An isoleucine on a surface loop of the target lay at the centre of this site, with a leucine beside it, hydrophobic strand residues nearby and a cluster of acidic side chains along one edge. The target was a RelE/ParE family toxin of a type II toxin-antitoxin system from Saprospirales, or possibly one domain of it.

Target sequence: MAQTYQVVVTPQAEESLDAIVGYLLETASDAVAERVRAGIIEEIRGLSNMPQRHGLLQGVDNLLITYRRALKWSYRIIFTVEEEDFLVLVIEIDHGKRNPEELKNVLL

Starting binder, an 82-residue minibinder: MTVKEKIIEVLEKLIKAISKKHAKVYADIALYKLKRGKEPNERIIELLKAQVELIENNEELRSNKKISKLAKKLKKLIKEAE

In silico complex, binder last:
């Protein structure tokens, strides 16, 4: 039977989502911003099922944290799984075209 | 207060005091695990130690009196929990 994971969005990931939505409100429309917000939230909610099916985040090595990423459109939802607790923590949400060096500076 | 409860209190203060959002990832993970009812097991202790090391190896963080004081308190609590 597949295990259901609890998905938690960290305050830092919440801030990143808010920034994405705010940028879209300024540069596109309320409708686009709401569609993007809803799509990202839906993808995050889906991490409750088989979160390890999503691949490892490339270019980031951390001995204690295994970063994975889920893709929704051009956005990456960066998360880790604490298996002993059936817990998914969403650490960051960014635009997928960020260069790898900038990402390393954001993730420790 | 129990050692676990003291650790939770220190973590909450650390997370509030550290403004750089990615400089508190270990504390965030450890806090969520503890508040879900876990005792300070080996995995949690590893995360707590990593948070202390991150602060001690970051000049900006360790120069902050509040953050440094909380890190020292956390280091002592880690030894009590081991």
């Amino acid at each position: 039977m597949a295990q259901t994971y609890q998905v938690v969005v960290t305050p830092q990931a919440e801030e990143s989502l808010d920034a994405i939505v705010g940028y879209l409100l300024e540069t596109a429309s309320d409708a686009v911003a709401e569609r993007v917000r809803a799509g990202i939230i839906e993808e995050i909610r889906g991490l409750s099922n088989m979160p390890q099916r999503h691949g490892l985040l490339q270019g980031v090595d951390n001995l204690l944290i295994t970063y994975r990423r889920a893709l929704k459109w051009s956005y990456r939802i960066i998360f880790t799984v604490e298996e002993e607790d059936f817990l998914v923590l969403v650490i960051e949400i960014d635009h997928g075209k960020r260069n790898p060096e900038e990402l390393k500076n954001v993730l420790l | 207060m129990t050692v676990k409860e003291k650790i939770i209190e220190v973590l909450e203060k650390l997370i509030k005091a550290i403004s750089k959002k990615h400089a508190k990832v270990y504390a965030d993970i450890a806090l969520y695990k503890l508040k879900r009812g876990k005792e300070p097991n080996e995995r949690i202790i590893e995360l707590l130690k990593a948070q202390v090391e991150l602060i001690e190896n970051n000049e900006e963080l360790r120069s902050n009196k509040k953050i440094s004081k909380l890190a020292k308190k956390l280091k002592k609590l880690i030894k009590e929990a081991e």

All the structures and binding effects described here came from computation, and none was measured. The starting design, which was the first working design, laid its second helix across the target's Val8, Ile65, Leu89 and Ile91. The binder's Lys33, Lys38 and Arg43 faced the acidic cluster of Glu82, Glu84 and Asp85.

The K38E variant was predicted to bind the target far worse. Lys38, in a binder loop, had formed a salt bridge with the target's Asp85, and with glutamate there the complex could not be placed reliably. A carboxylate so close to Glu84 and Asp85 was probably repelled.

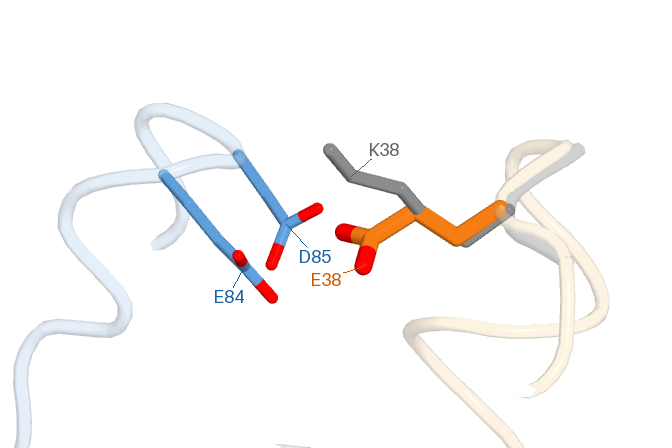
K38E laid onto the earlier pose near the target's Glu84 and Asp85, with the old side chain gray, the new one orange and target residues blue. These views use one predicted model apiece and draw its polar contacts as dashes; a bond that most other predictions lack is treated as absent in the text.

Compared with the working design, the binder carrying N41Q showed a predicted loss of affinity. Asn41, in the same loop, had hydrogen bonded to the target's Glu84, whereas glutamine found no lasting partner. The binder's Arg36 also lost its bond to the Asp85 backbone. The same amide, one methylene further out, apparently no longer suited the geometry.

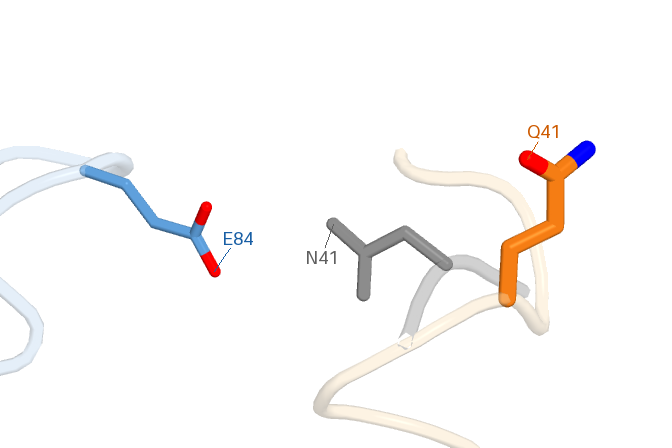
N41Q beside the target's Glu84.

The computed result for I29K was a large loss of binding. Ile29, on helix 2, had rested against the target's Ile65, Glu82 and Leu89, and the lysine variant had no dependable pose. Even with Glu82 close by, burying a charge between hydrophobic side chains was probably too costly.

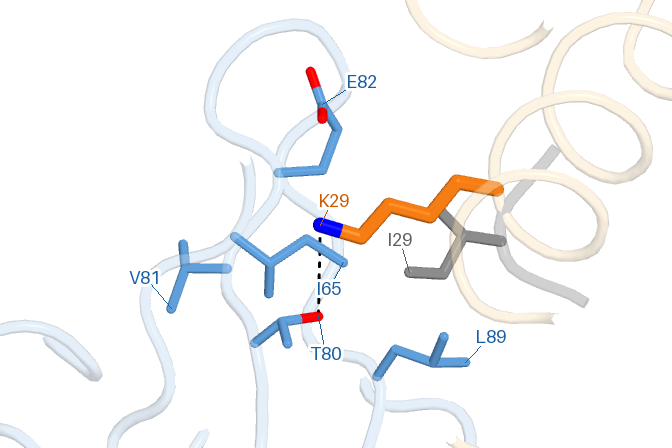
I29K among the target's Ile65, Thr80, Val81, Glu82 and Leu89.

The I29S/R36D/N41H/L54F variant was also expected to bind far worse, and its position on the target was uncertain. Serine removed most of Ile29's nonpolar bulk, aspartate put a negative charge where Arg36 had met the target's Gln6, Asp85 and Leu87, and histidine replaced the asparagine bonded to Glu84. Leu54 had only grazed the target's Leu108. No single mutation could be blamed.

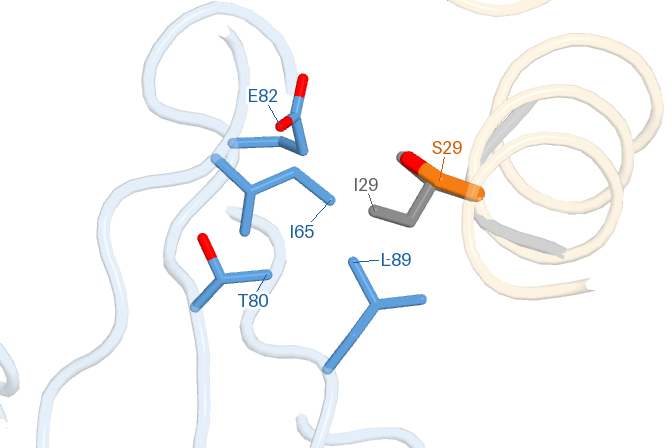
I29S laid onto the earlier pose, with the target's Ile65, Thr80, Glu82 and Leu89.

Relative to the working design, the binder carrying D28Q showed a large gain in predicted affinity. Asp28, on helix 2, had made no persistent contact, but glutamine lay against the target's Thr10 and hydrogen bonded to Gln12. The binder's Lys21 also reached Glu92, and Ile29 reached Thr80. A longer, neutral side chain seemed to span a gap that aspartate could not, and shedding a negative charge may have helped on this acidic surface. This became the working design.

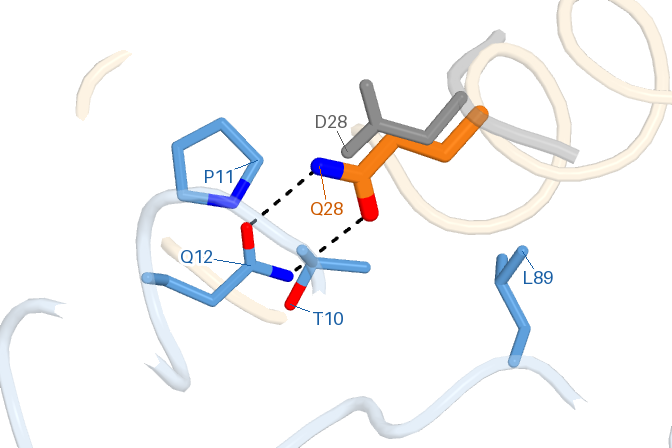
D28Q with the target's Thr10, Pro11, Gln12 and Leu89.

For V25E/I29Q/K33T/R43S, the prediction was a large loss, with no credible bound arrangement. The binder's Val25 and Ile29, which had covered the target's Ile65 and its neighbours, both became polar. Replacing Lys33 and Arg43 also removed their salt bridges to the acidic cluster, so the design gave up hydrophobic and electrostatic complementarity together.

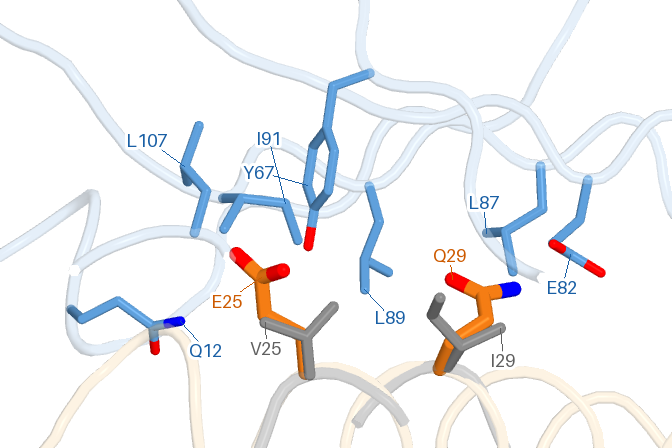
I29Q and V25E laid onto the earlier pose, with the target's Gln12, Tyr67, Glu82, Leu87, Leu89, Ile91 and Leu107.

The K21T/Y32F/R36Q/E46T variant bound far worse in the model. Thr21 could not keep the lysine's salt bridge to the target's Glu92, and Gln36 only brushed Gln6. Phe32 still covered Val8 and Leu89, adding Leu87, and Thr46 stayed on Leu64. Meanwhile the binder's unchanged Val25 and Ile29 came away from Ile91 and Thr80, respectively, suggesting that helix 2 sat less snugly.

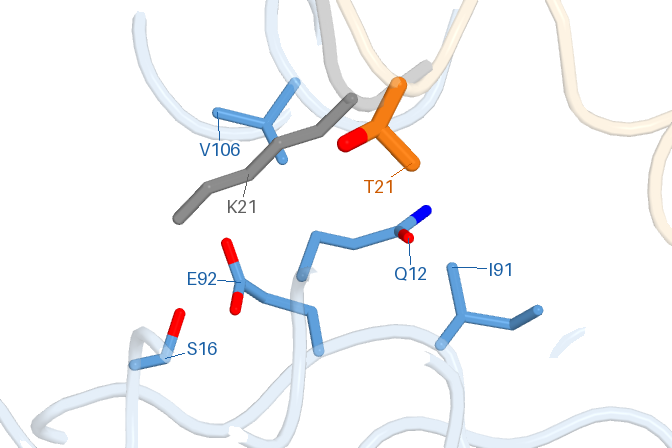
K21T with the target's Gln12, Ser16, Ile91, Glu92 and Val106.

Against the working design, R36S brought essentially no change in predicted affinity. Arg36, on helix 2, had hydrogen bonded to the target's Gln6 and the Asp85 backbone and leaned on Leu87, while serine scarcely reached Asp85. The binder's Lys38 lost its salt bridge as well. These interactions were apparently dispensable, which suggested that K38E had suffered more from repulsion than from the missing bridge. Arg36 was retained.

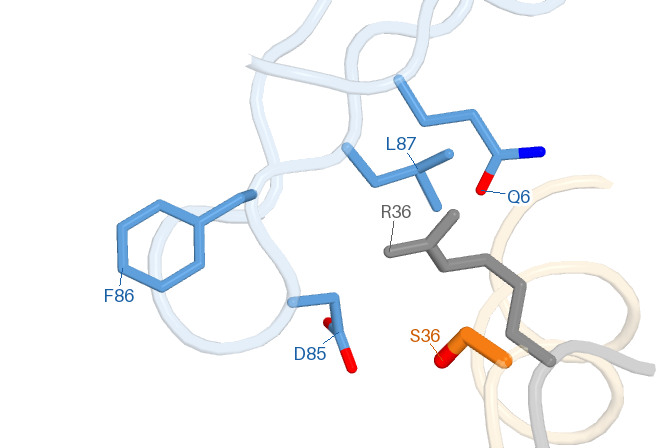
R36S near the target's Gln6, Asp85, Phe86 and Leu87.

The computed verdict on A23N was a loss of binding. Neither alanine nor asparagine held a contact with the target from this position, in the binder loop before helix 2, so the contacts offered no explanation.

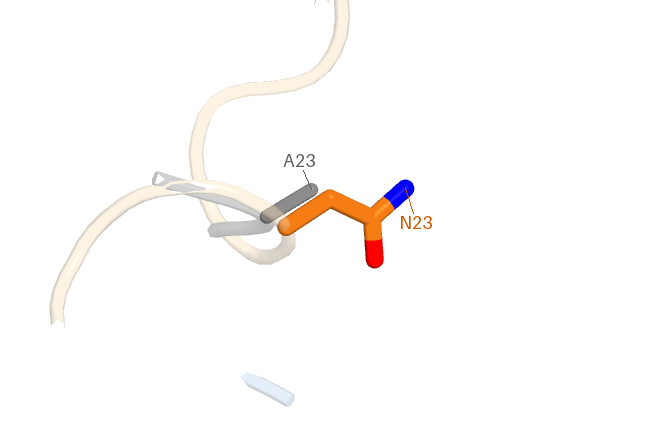
A23N, with no target residue close enough to be drawn.

The K24R/V25M/K38R/E46H variant was predicted to bind far worse, although its contacts looked much as before. Arg24 only grazed the target's Gln12, Met25 stayed on Ile65 and Ile91, and His46 stayed on Leu64. Arg38 even added a salt bridge to Glu84. Methionine might have fitted less well than compact valine, but the contacts did not account for the loss.

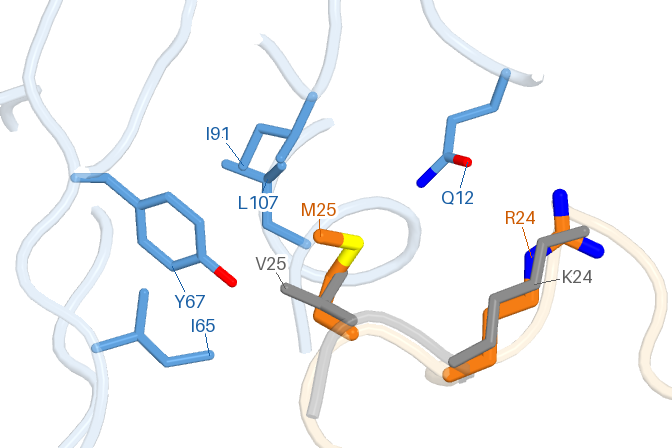
V25M and K24R with the target's Gln12, Ile65, Tyr67, Ile91 and Leu107.

The binder carrying E46S showed about the same computed affinity as the working design. Glu46, on helix 3, had rested on the target's Leu64, which serine hardly reached. Elsewhere, the binder's His22 took over from Lys21 against Glu92, and the Lys38 salt bridge lapsed. The contact with Leu64 from this position seemed to matter little, and the mutation was not kept.

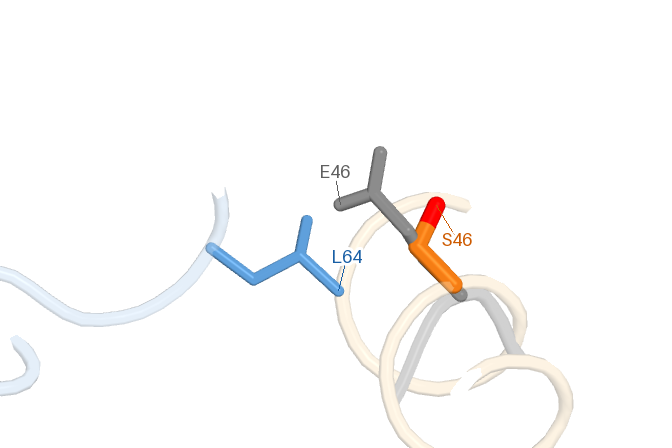
E46S beside the target's Leu64.

The prediction for K21D/Q28F/R36H/R43A was a large loss, and no reliable pose emerged. Aspartate reversed the charge that had paired with the target's Glu92, and phenylalanine could not repeat Gln28's hydrogen bond to Gln12. Alanine removed Arg43's links to Glu82 and the Leu64 backbone. Since position 36 had tolerated serine, those mutations were likelier causes than the histidine, though none was tested alone.

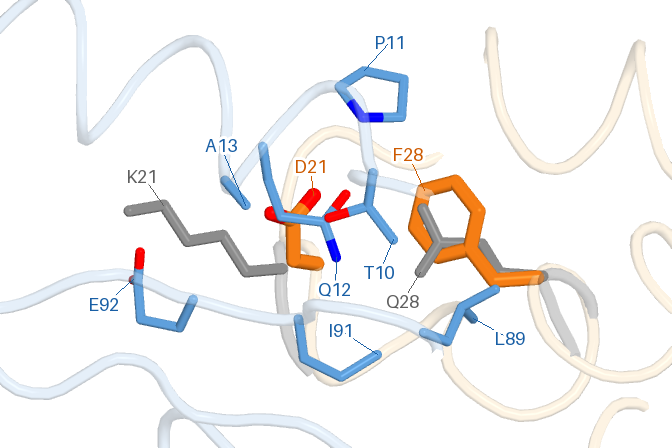
K21D and Q28F laid onto the earlier pose, with the target's Thr10, Pro11, Gln12, Ala13, Leu89, Ile91 and Glu92.

The V25Y/Q28N/R36H/N41K variant was likewise expected to bind far worse and could not be positioned with confidence. Tyrosine may have been too bulky for Val25's place against the target's Ile65 and Ile91, and asparagine too short to reach Thr10 and Gln12. The Arg36 contacts and Asn41's bond to Glu84 were disturbed at the same time.

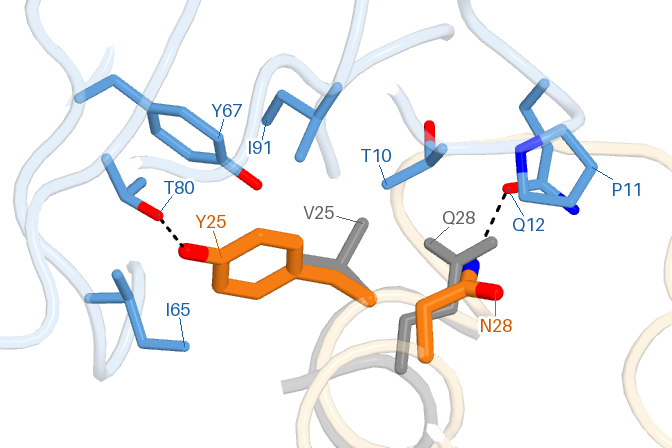
V25Y and Q28N with the target's Thr10, Pro11, Gln12, Ile65, Tyr67, Thr80 and Ile91.

Compared with the working design, the binder carrying Y26P/Y32H/R36Y/K38H showed a large drop in modelled affinity. Pro26 kept the tyrosine's contact with the target's Ile65 but lost Leu64 and the hydrogen bond to Asn62. His32 put a more polar ring on Val8 and Leu89, Tyr36 only skimmed Gln6, and His38 exchanged the Asp85 salt bridge for a hydrogen bond. The binder's Val25 shifted from Ile65 to Tyr67, while Leu47 came onto Ile65. Which change did the damage remained unclear.

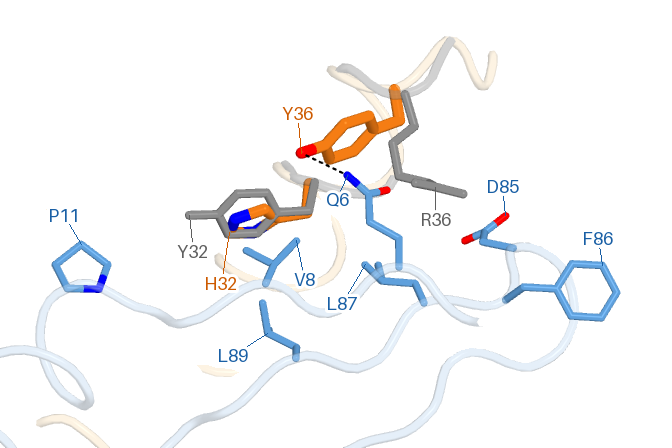
Y32H and R36Y with the target's Gln6, Val8, Pro11, Asp85, Phe86, Leu87 and Leu89.

For K16E, the calculation indicated no real change in binding. Position 16, on the binder's first helix, had no lasting target contact with either residue, which probably explained why a charge reversal was tolerated there. The working design was left as it stood.

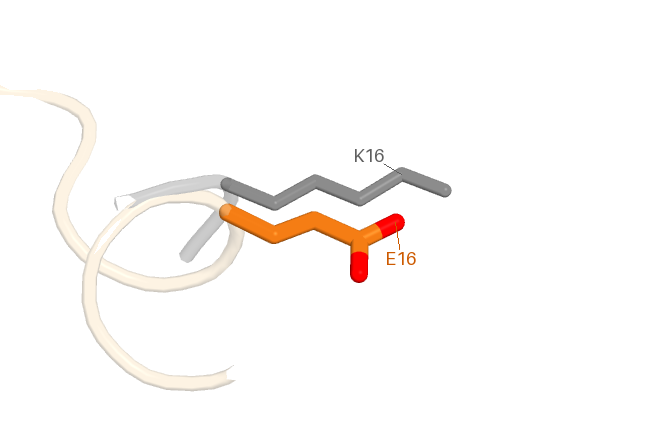
K16E, with no target residue near enough to be shown.

The V10A/A23N/Y26P/R36M variant was predicted to bind better. Asn23 now lay against the target's C-terminal Val106, Leu107 and Leu108, making a backbone-to-backbone hydrogen bond with Asn105 and another bond to the Leu107 backbone. Pro26 sat on Ile65, Met36 rested on Asp85 and Leu87, and Ala10 remained away from the interface. The binder's Val25 added Tyr67 and Leu47 gained Ile65, while Lys21 let go of Gln12 and Glu92.

A23N alone had been unfavourable, so its new contacts appeared to depend on the other mutations. Proline, with its restricted backbone, may have redirected the preceding loop from the start of helix 2, although Y26P had also been part of a poorly performing combination. All four mutations were carried into the new working design.

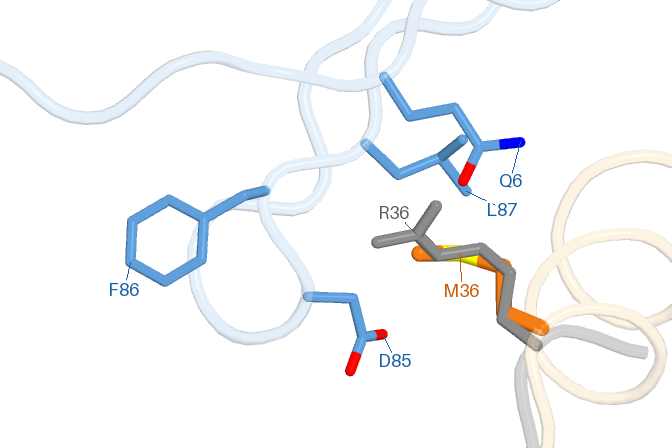
R36M with the target's Gln6, Asp85, Phe86 and Leu87.

Relative to that design, the binder carrying K21M/H22S/V25L/E46W showed a large loss of predicted affinity. Leu25 kept the target's Tyr67 and Ile91 but traded Ile65 for Leu107, and the binder's Asn23 stopped resting on Leu107. Met21 reached Glu102, Ser22 only brushed Asn105, and Trp46 stayed on Leu64. Gln28 also left Thr10, so the larger residue at position 25 may have pushed its neighbours out of place.

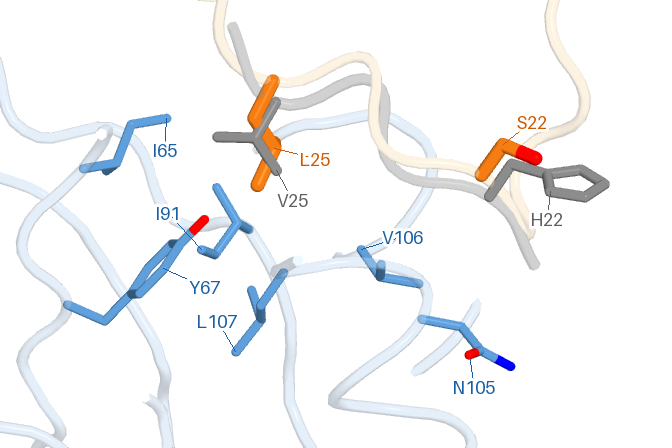
V25L and H22S with the target's Ile65, Tyr67, Ile91, Asn105, Val106 and Leu107.

The computed outcome for K24L/Q28G/K38R/R43F was a large loss. Glycine gave up Gln28's contact with the target's Thr10 and may have weakened helix 2. Phenylalanine could form neither Arg43's salt bridge to Glu82 nor its bond to the Leu64 backbone. Leu24 stayed marginal, and the new contacts of Arg38 with Glu84 did not compensate. The binder's Asn23 also lost its hydrogen bond to Leu107.

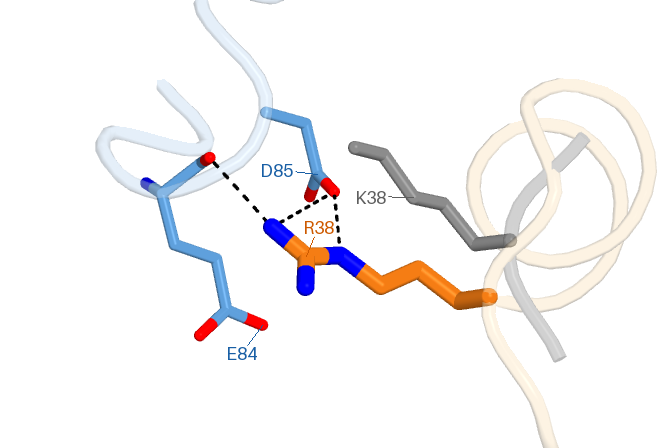
K38R with the target's Glu84 and Asp85.

The K20I/K21H/N23F/A50L variant was expected to bind far worse. Phe23 only grazed the target's Leu108, abandoning the asparagine's hold on the C-terminal residues, although the binder's His22 picked up bonds to Asn105 and Val106. His21 replaced residue 20 against Gln12. Leu50 gained Leu64 and Ile65, but the binder's Val25 left Ile65 and Gln28 left Thr10. The added bulk may have displaced better contacts than it made.

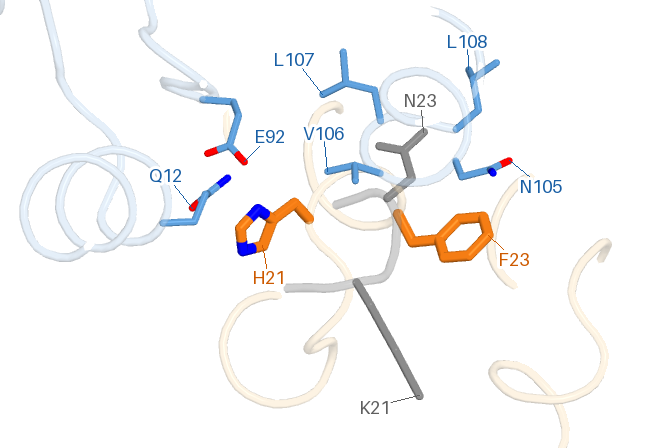
N23F and K21H with the target's Gln12, Glu92, Asn105, Val106, Leu107 and Leu108.

The best design overall was therefore V10A/A23N/Y26P/D28Q/R36M, which had a confidently modelled interface and was predicted to bind far better than the starting binder.

Final sequence: MTVKEKIIEALEKLIKAISKKHNKVPAQIALYKLKMGKEPNERIIELLKAQVELIENNEELRSNKKISKLAKKLKKLIKEAE

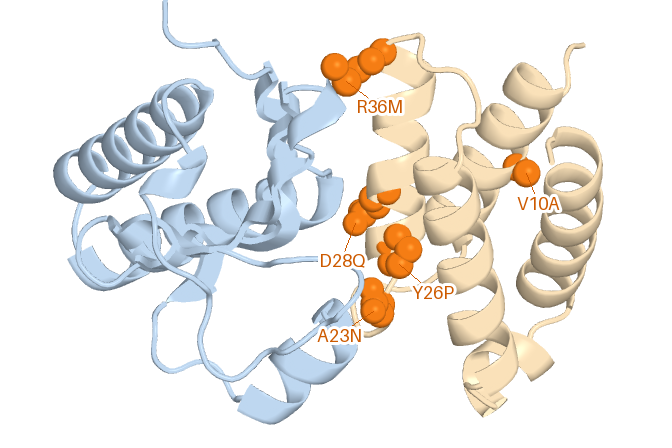
The final complex, with the target pale blue, the binder pale orange and the side chains that differ from the start as orange spheres.

Taken together, the predictions favoured a helix with compact hydrophobic side chains over the target's Ile65 and the adjoining strands: valine at binder position 25 and isoleucine at 29, with Tyr32 covering Val8 and Leu89. Glutamine at 28, reaching the target's Thr10, was the clearest improvement from a single mutation. Along the acidic edge, the favoured designs kept Lys33, Lys38 and Arg43, and asparagine was preferred to glutamine at 41. Asn23 engaged the target's C-terminus only in the combination that included Pro26, while binder positions 16, 36 and 46 each tolerated a substantial change.

The predictions argued against a lysine at position 29 and against a negative charge facing the target's Glu84 and Asp85. Larger residues at 25 and removal of Arg43 also looked best avoided, although that evidence came only from designs with several mutations at once.